Edits to a minibinder against a Coprococcus eutactus alpha/beta hydrolase

The starting design is a 64-residue minibinder that threads into an alpha/beta hydrolase from Coprococcus eutactus. Its first strand pairs with the target's N-terminal strand, its second runs between that strand and another, and its third lies against a helix. All structures and outcomes here are computed by structure prediction, and real binding may differ.

Target sequence: MQDVILVSIEYPNSYNYDVIRKRDLQTNPDSFLHFIVDNLIPYLEEIYSVNPENMTLTGHSLGGYWAYYALFHNDTIGKNTFTNYYIGSPSMWANTGGKFMSTYEDEYYNRTQTLNANVYVTVGADEDKNFIFSIENFYNDLQGRNYSGLNLTYEKIEGYDHNTVFKPSIKNTLLMFYKKDSE

Starting binder sequence: MSDRKIRVLIRPVNDDNDDDDDEDKELNLMIVVGADTDDLFDSPPPPRHVIYKDGNKIQPEEEE

Each mutant is compared with the baseline, the best design so far. Edited residues belong to the binder, and their contact partners to the target.

(1) Val13→Glu alters a loop residue touching target Val4 and Leu174, while Asn28→Arg replaces a second-strand hydrogen bond partner of target Gln2 and Asn51. Together they are predicted to be neutral. Glu13 has no lasting contact, but Arg28 keeps those bonds and the strand pairing, which may explain the tolerance.

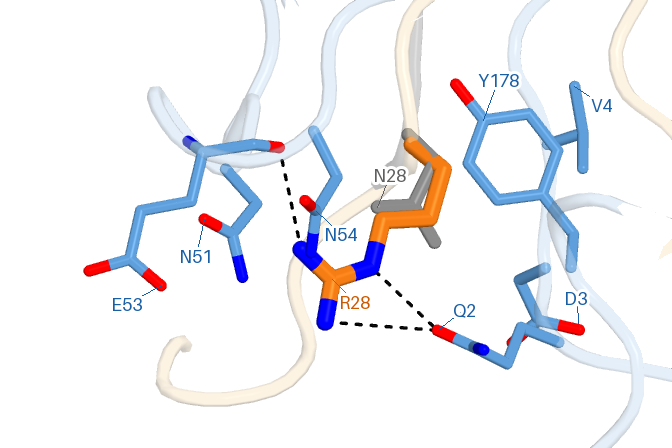
Asn28→Arg near target Gln2, Asn51 and Glu53, with the old side chain gray, the new one orange and target residues blue. Each close-up shows one of several predicted models, with close polar atoms joined by dashes; some don't hold up in repeat predictions, and the text doesn't count them.

(2) Asp19→Lys changes a loop residue with no stable partner, and His49→Ser removes a third-strand ring that hydrogen-bonds to target Tyr48. Predicted affinity is about the same. Neither new residue engages the target, suggesting that the histidine's contact is dispensable.

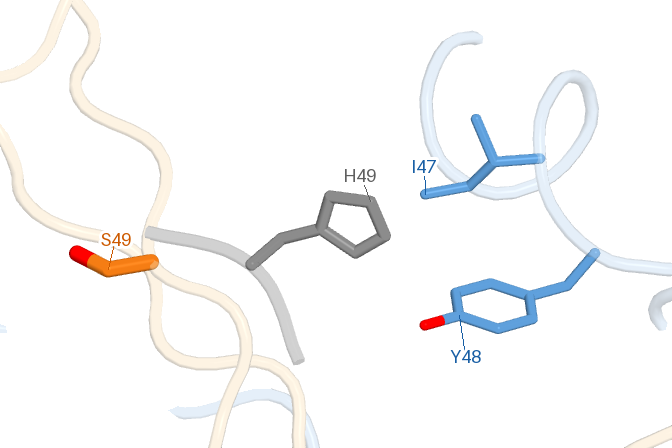
His49→Ser beside target Ile47 and Tyr48.

(3) Arg4→Lys edits a first-strand residue near the like-charged target Arg23, and Asp39→Trp a loop residue whose backbone bonds to target Lys167. The mutant performs much like the baseline in silico. Lys4 retains the positive charge. Trp39 covers target Phe166, Lys167 and Ile170, but binder Leu40 loses Lys167, so the contacts may simply be traded.

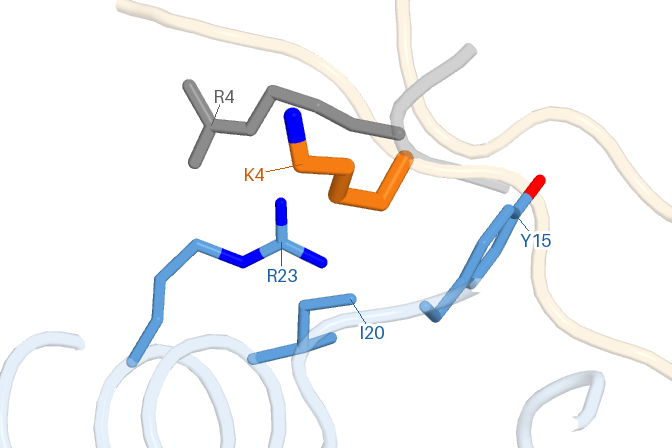
Arg4→Lys with target Tyr15, Ile20 and Arg23.

(4) Met30→Gln replaces a second-strand side chain nestled among target Leu6, Thr56, Thr58, Leu174 and Tyr178; Gly34→Ala enlarges a loop residue grazing target Arg21 and His60. The pair is predicted to impair binding, and the mutant cannot be placed reliably. A polar amide in a largely hydrophobic pocket is a plausible cause, though so is losing glycine's flexibility.

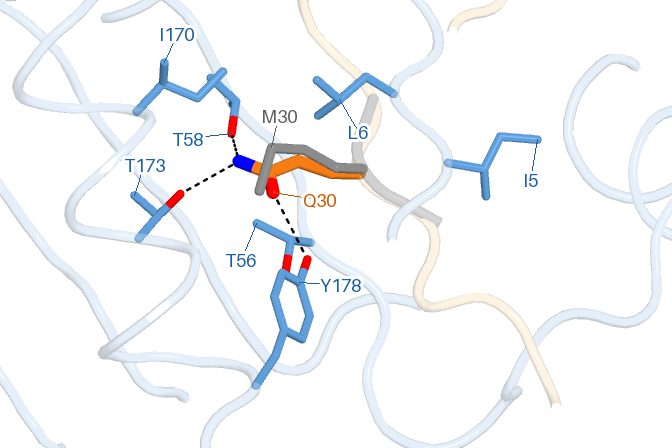
Met30→Gln among target Leu6, Thr56, Thr58 and Tyr178.

(5) Glu26→Leu changes a loop residue against target Val50 and Asn51, and Ile31→Phe a second-strand residue among target Ile9, Ile41, Leu57 and Phe82. No clear change in binding is predicted. Leu26 adds target Ser49, while Phe31 leaves Ile9 and reaches Val7, Ile36, Leu40 and Leu44. This pocket apparently accommodates either hydrophobic shape.

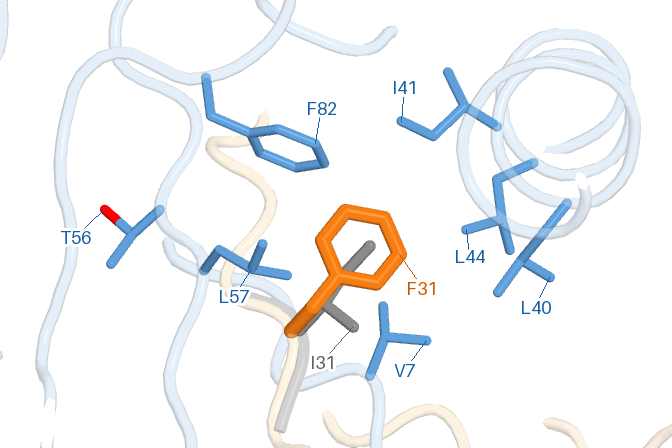
Ile31→Phe among target Val7, Leu40, Ile41, Leu57 and Phe82.

(6) Leu9→Ala shortens a first-strand residue paired with target Ser8 and touching Glu10, while Ala35→Gln lengthens a loop residue on target Phe166. The combination is predicted to be neutral. Ala9 loses Glu10 but keeps the backbone pairing, perhaps the more important interaction, and Gln35 adds target His60.

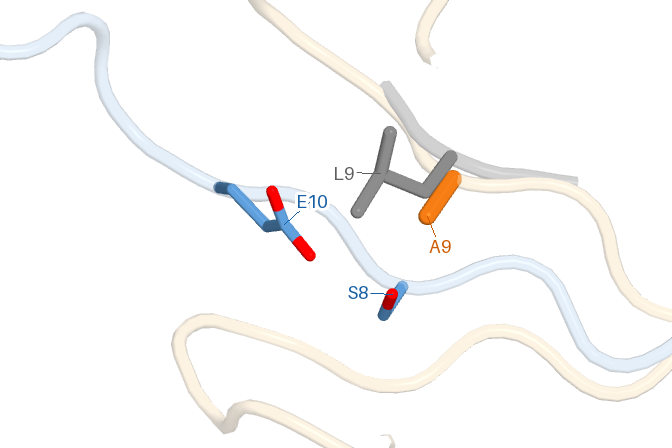
Leu9→Ala beside target Ser8 and Glu10.

(7) Pro12→Ala and Leu27→Gln alter loop residues, the former brushing target Val4 and the latter resting on Ile5 and Tyr48. Predicted affinity hardly moves. Ala12 remains peripheral, and Gln27 gives up Tyr48 but preserves the backbone bonds to target Ser49 and Asn51, which probably hold this segment in place.

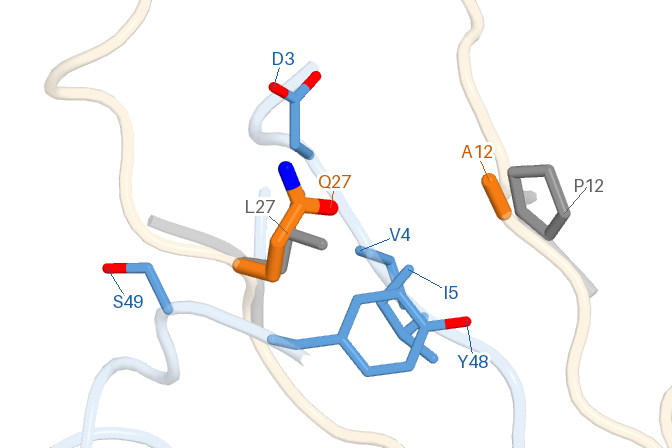
Leu27→Gln and Pro12→Ala near target Val4, Ile5, Tyr48 and Ser49.

(8) Val33→Leu enlarges a second-strand residue enclosed by target Leu25, Phe32 and Trp66, and Ala35→Met again edits the neighbor of target Phe166. This mutant is a poorer predicted binder, with no dependable binding arrangement. Since position 35 accepted glutamine, suspicion falls on Leu33, which may crowd the pocket and lacks valine's strand-favoring β-branch, but neither edit is tested alone.

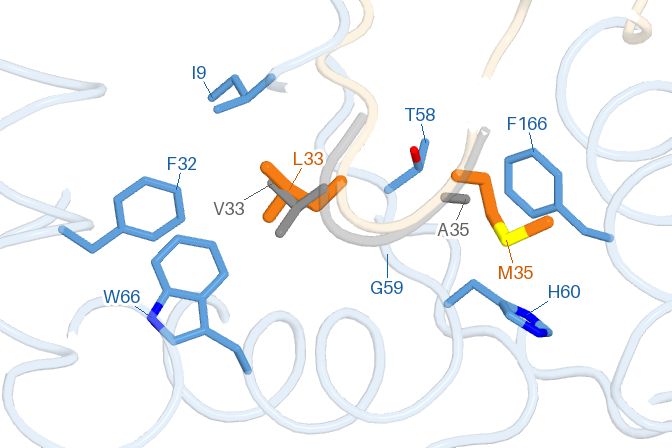
Val33→Leu and Ala35→Met with target Phe32, His60, Trp66 and Phe166.

(9) Asp3→Glu lengthens a first-strand residue that has no regular partner, and Lys53→Thr shortens a third-strand residue on target Phe35. Predicted affinity is far higher, and this mutant becomes the baseline. Glu3 forms a salt bridge with target Arg23, touches Ile20 and bonds through its backbone to Asn16, while Thr53 keeps Phe35. The first strand also slides by two residues, so binder Leu9 now pairs with target Leu6. Glutamate's longer reach may favor this register, although the edits' contributions cannot be separated.

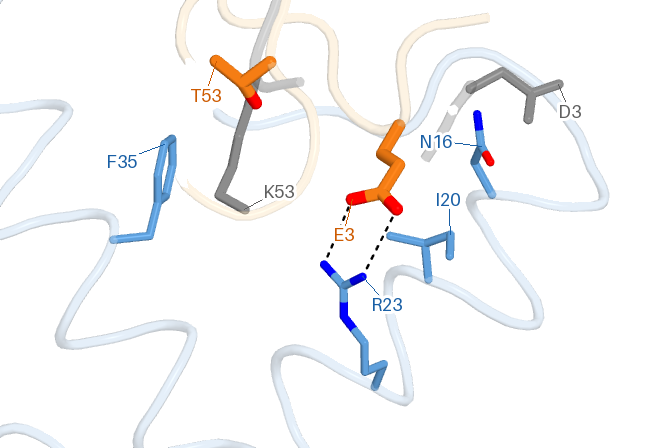
Asp3→Glu and Lys53→Thr with target Asn16, Ile20, Arg23 and Phe35, the old binder overlaid on the new pose.

(10) Val13→Leu edits a loop residue now against target Met1 and Gln2, and Thr37→Val removes a hydroxyl beside target Ser8. The pair is predicted to be beneficial and is carried forward. Leu13 adds contact and a backbone hydrogen bond with target Asp3, while Val37 stays on Ser8. Better coverage of the target's N-terminus or easier burial of valine could be responsible.

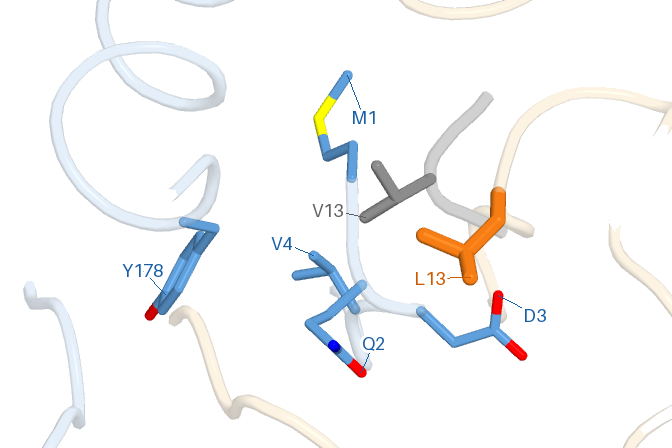
Val13→Leu beside target Met1, Gln2 and Asp3.

(11) Val32→Ile extends a second-strand residue that pairs with target Val7 and Ile9 and touches Thr58. The mutant is about level with the baseline in silico. Ile32 exchanges Thr58 for target Leu6 and keeps the pairing, as might be expected of another β-branched hydrophobic residue.

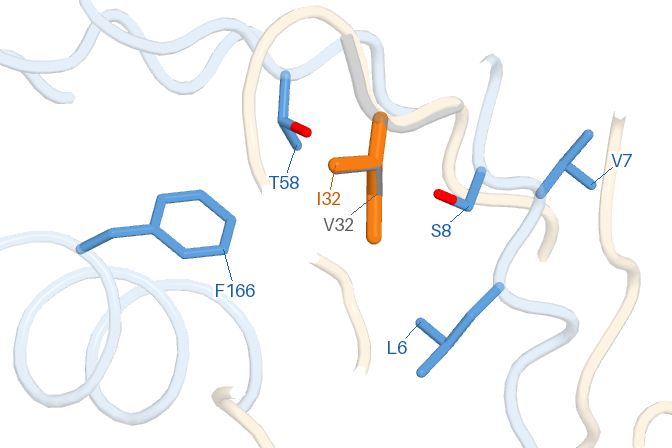
Val32→Ile among target Leu6, Val7 and Thr58.

(12) Leu9→Gln puts a polar side chain on the residue whose backbone pairs with target Leu6. The edit is predicted to be deleterious. The pairing survives, though binder Leu13 loses its hold on target Asp3. Local contacts do not explain the decline; alanine was tolerated here, but in the earlier register.

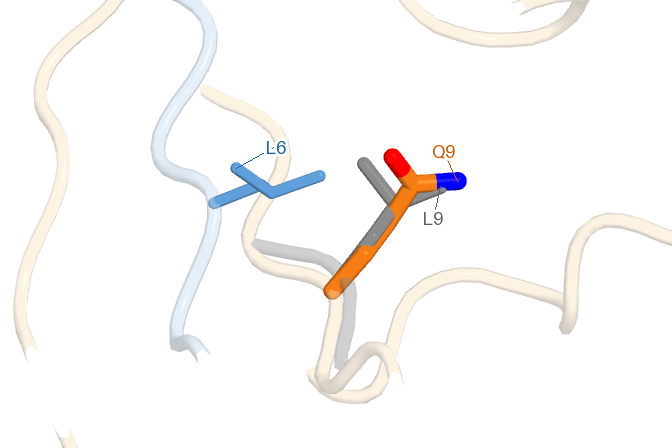
Leu9→Gln opposite target Leu6.

(13) Glu26→Arg reverses a charge beside target Val50 and Asn51, while Asp39→Glu lengthens a residue skimming target Phe166 and Lys167. Binding is predicted to be essentially unchanged. Arg26 adds target Ser49, as leucine did, and Glu39 stays marginal. Neither loop position seems to demand particular chemistry.

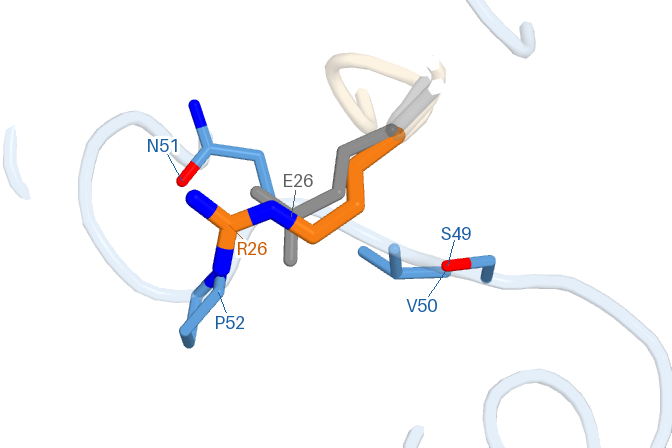
Glu26→Arg along target Ser49, Val50 and Asn51.

(14) Arg4→Asp replaces a residue that now lies against target Tyr11, Phe32 and Phe35 and forms a salt bridge with Asp24. Gly34→Ile adds bulk near target His60. The mutant underperforms by a wide margin in silico. Asp4 turns to target Asn16 and Ile20, binder Glu3 loses its bridge to Arg23, and the first strand slips back toward its original register. Ile34 meets target Tyr11, Arg21 and Leu25. Charge reversal near Asp24 could drive the rearrangement, as could crowding by isoleucine.

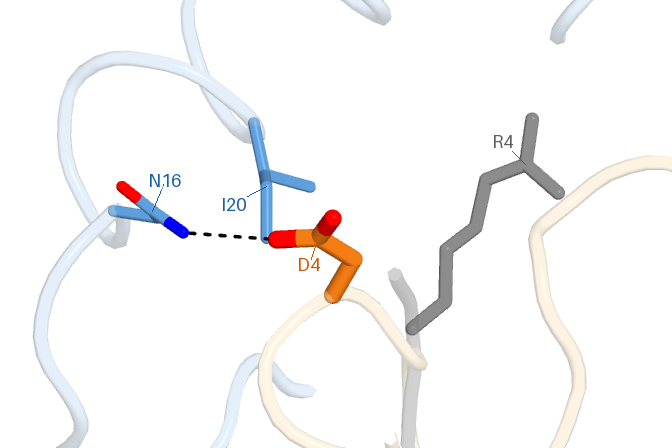
Arg4→Asp with target Asn16 and Ile20, the old binder overlaid on the new pose.

(15) Asp36→Gln removes the charge from a loop residue only faintly in contact with target Phe166. The edit is predicted to be neutral. Gln36 merely brushes Phe166 and target Glu10, probably too lightly to matter.

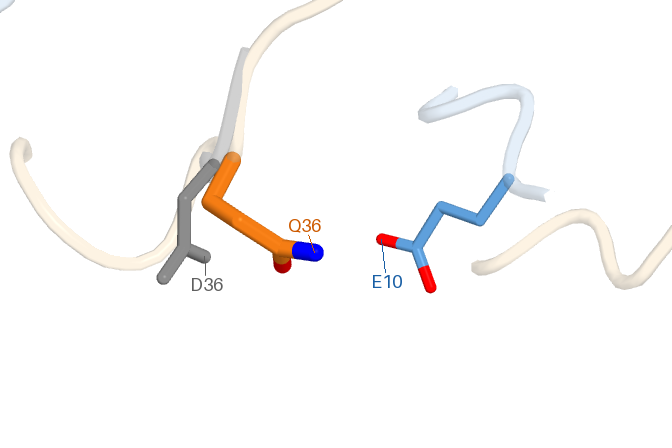
Asp36→Gln near target Glu10.

(16) Arg11→Tyr replaces a first-strand residue paired with target Val4 and touching Leu174. It is predicted to improve binding and is retained. Tyr11 keeps both interactions and adds target Leu6, while binder Leu40 also reaches Leu174. An aromatic ring probably suits this leucine surface better than a charged chain, and the gain comes even though binder Leu13 loses contacts with the target's N-terminus.

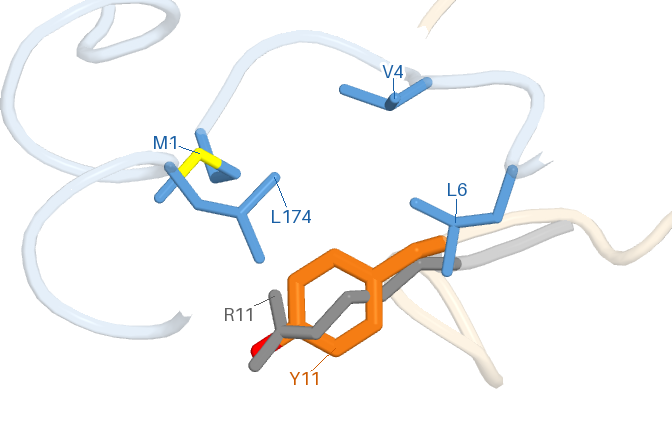
Arg11→Tyr with target Val4, Leu6 and Leu174.

Mutant 16 is the best overall, carrying Asp3→Glu, Arg11→Tyr, Val13→Leu, Thr37→Val and Lys53→Thr. It is a far better predicted binder than the start, with a confidently modelled interface.

Final binder sequence: MSERKIRVLIYPLNDDNDDDDDEDKELNLMIVVGADVDDLFDSPPPPRHVIYTDGNKIQPEEEE

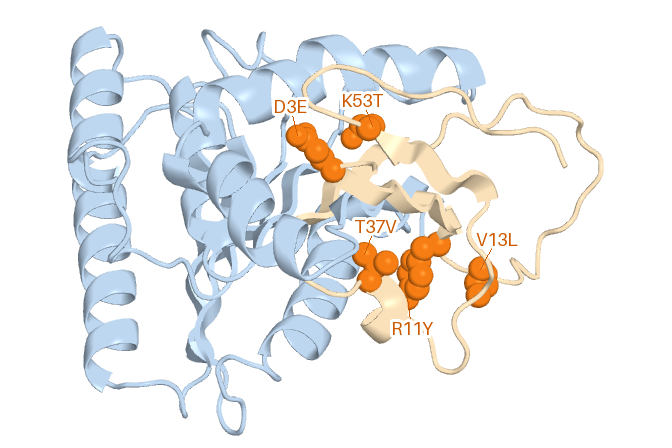
The final complex, with the target pale blue, the binder pale orange and side chains that differ from the start as orange spheres.

The predictions favor a binder that completes the target's sheet with backbone hydrogen bonds and fills the adjoining hydrophobic pockets. On the binder's second strand, this means methionine at 30, isoleucine or phenylalanine at 31, valine or isoleucine at 32 and valine at 33, followed by glycine at 34. The first strand fares best in its shifted register, with Glu3 facing target Arg23, Arg4 facing target Asp24, leucine at 9 and tyrosine at 11 over target Leu6 and Leu174. Binder Leu13, Val37 and Thr53 are worth keeping, though each arrived with another edit, whereas positions 19, 26, 36, 39 and 49 appear permissive.

The predictions argue against glutamine at binder position 9. Less certainly, because the edits came in pairs, they also disfavor an acid at 4, a polar residue at 30, leucine at 33, methionine at 35 and any side chain at 34.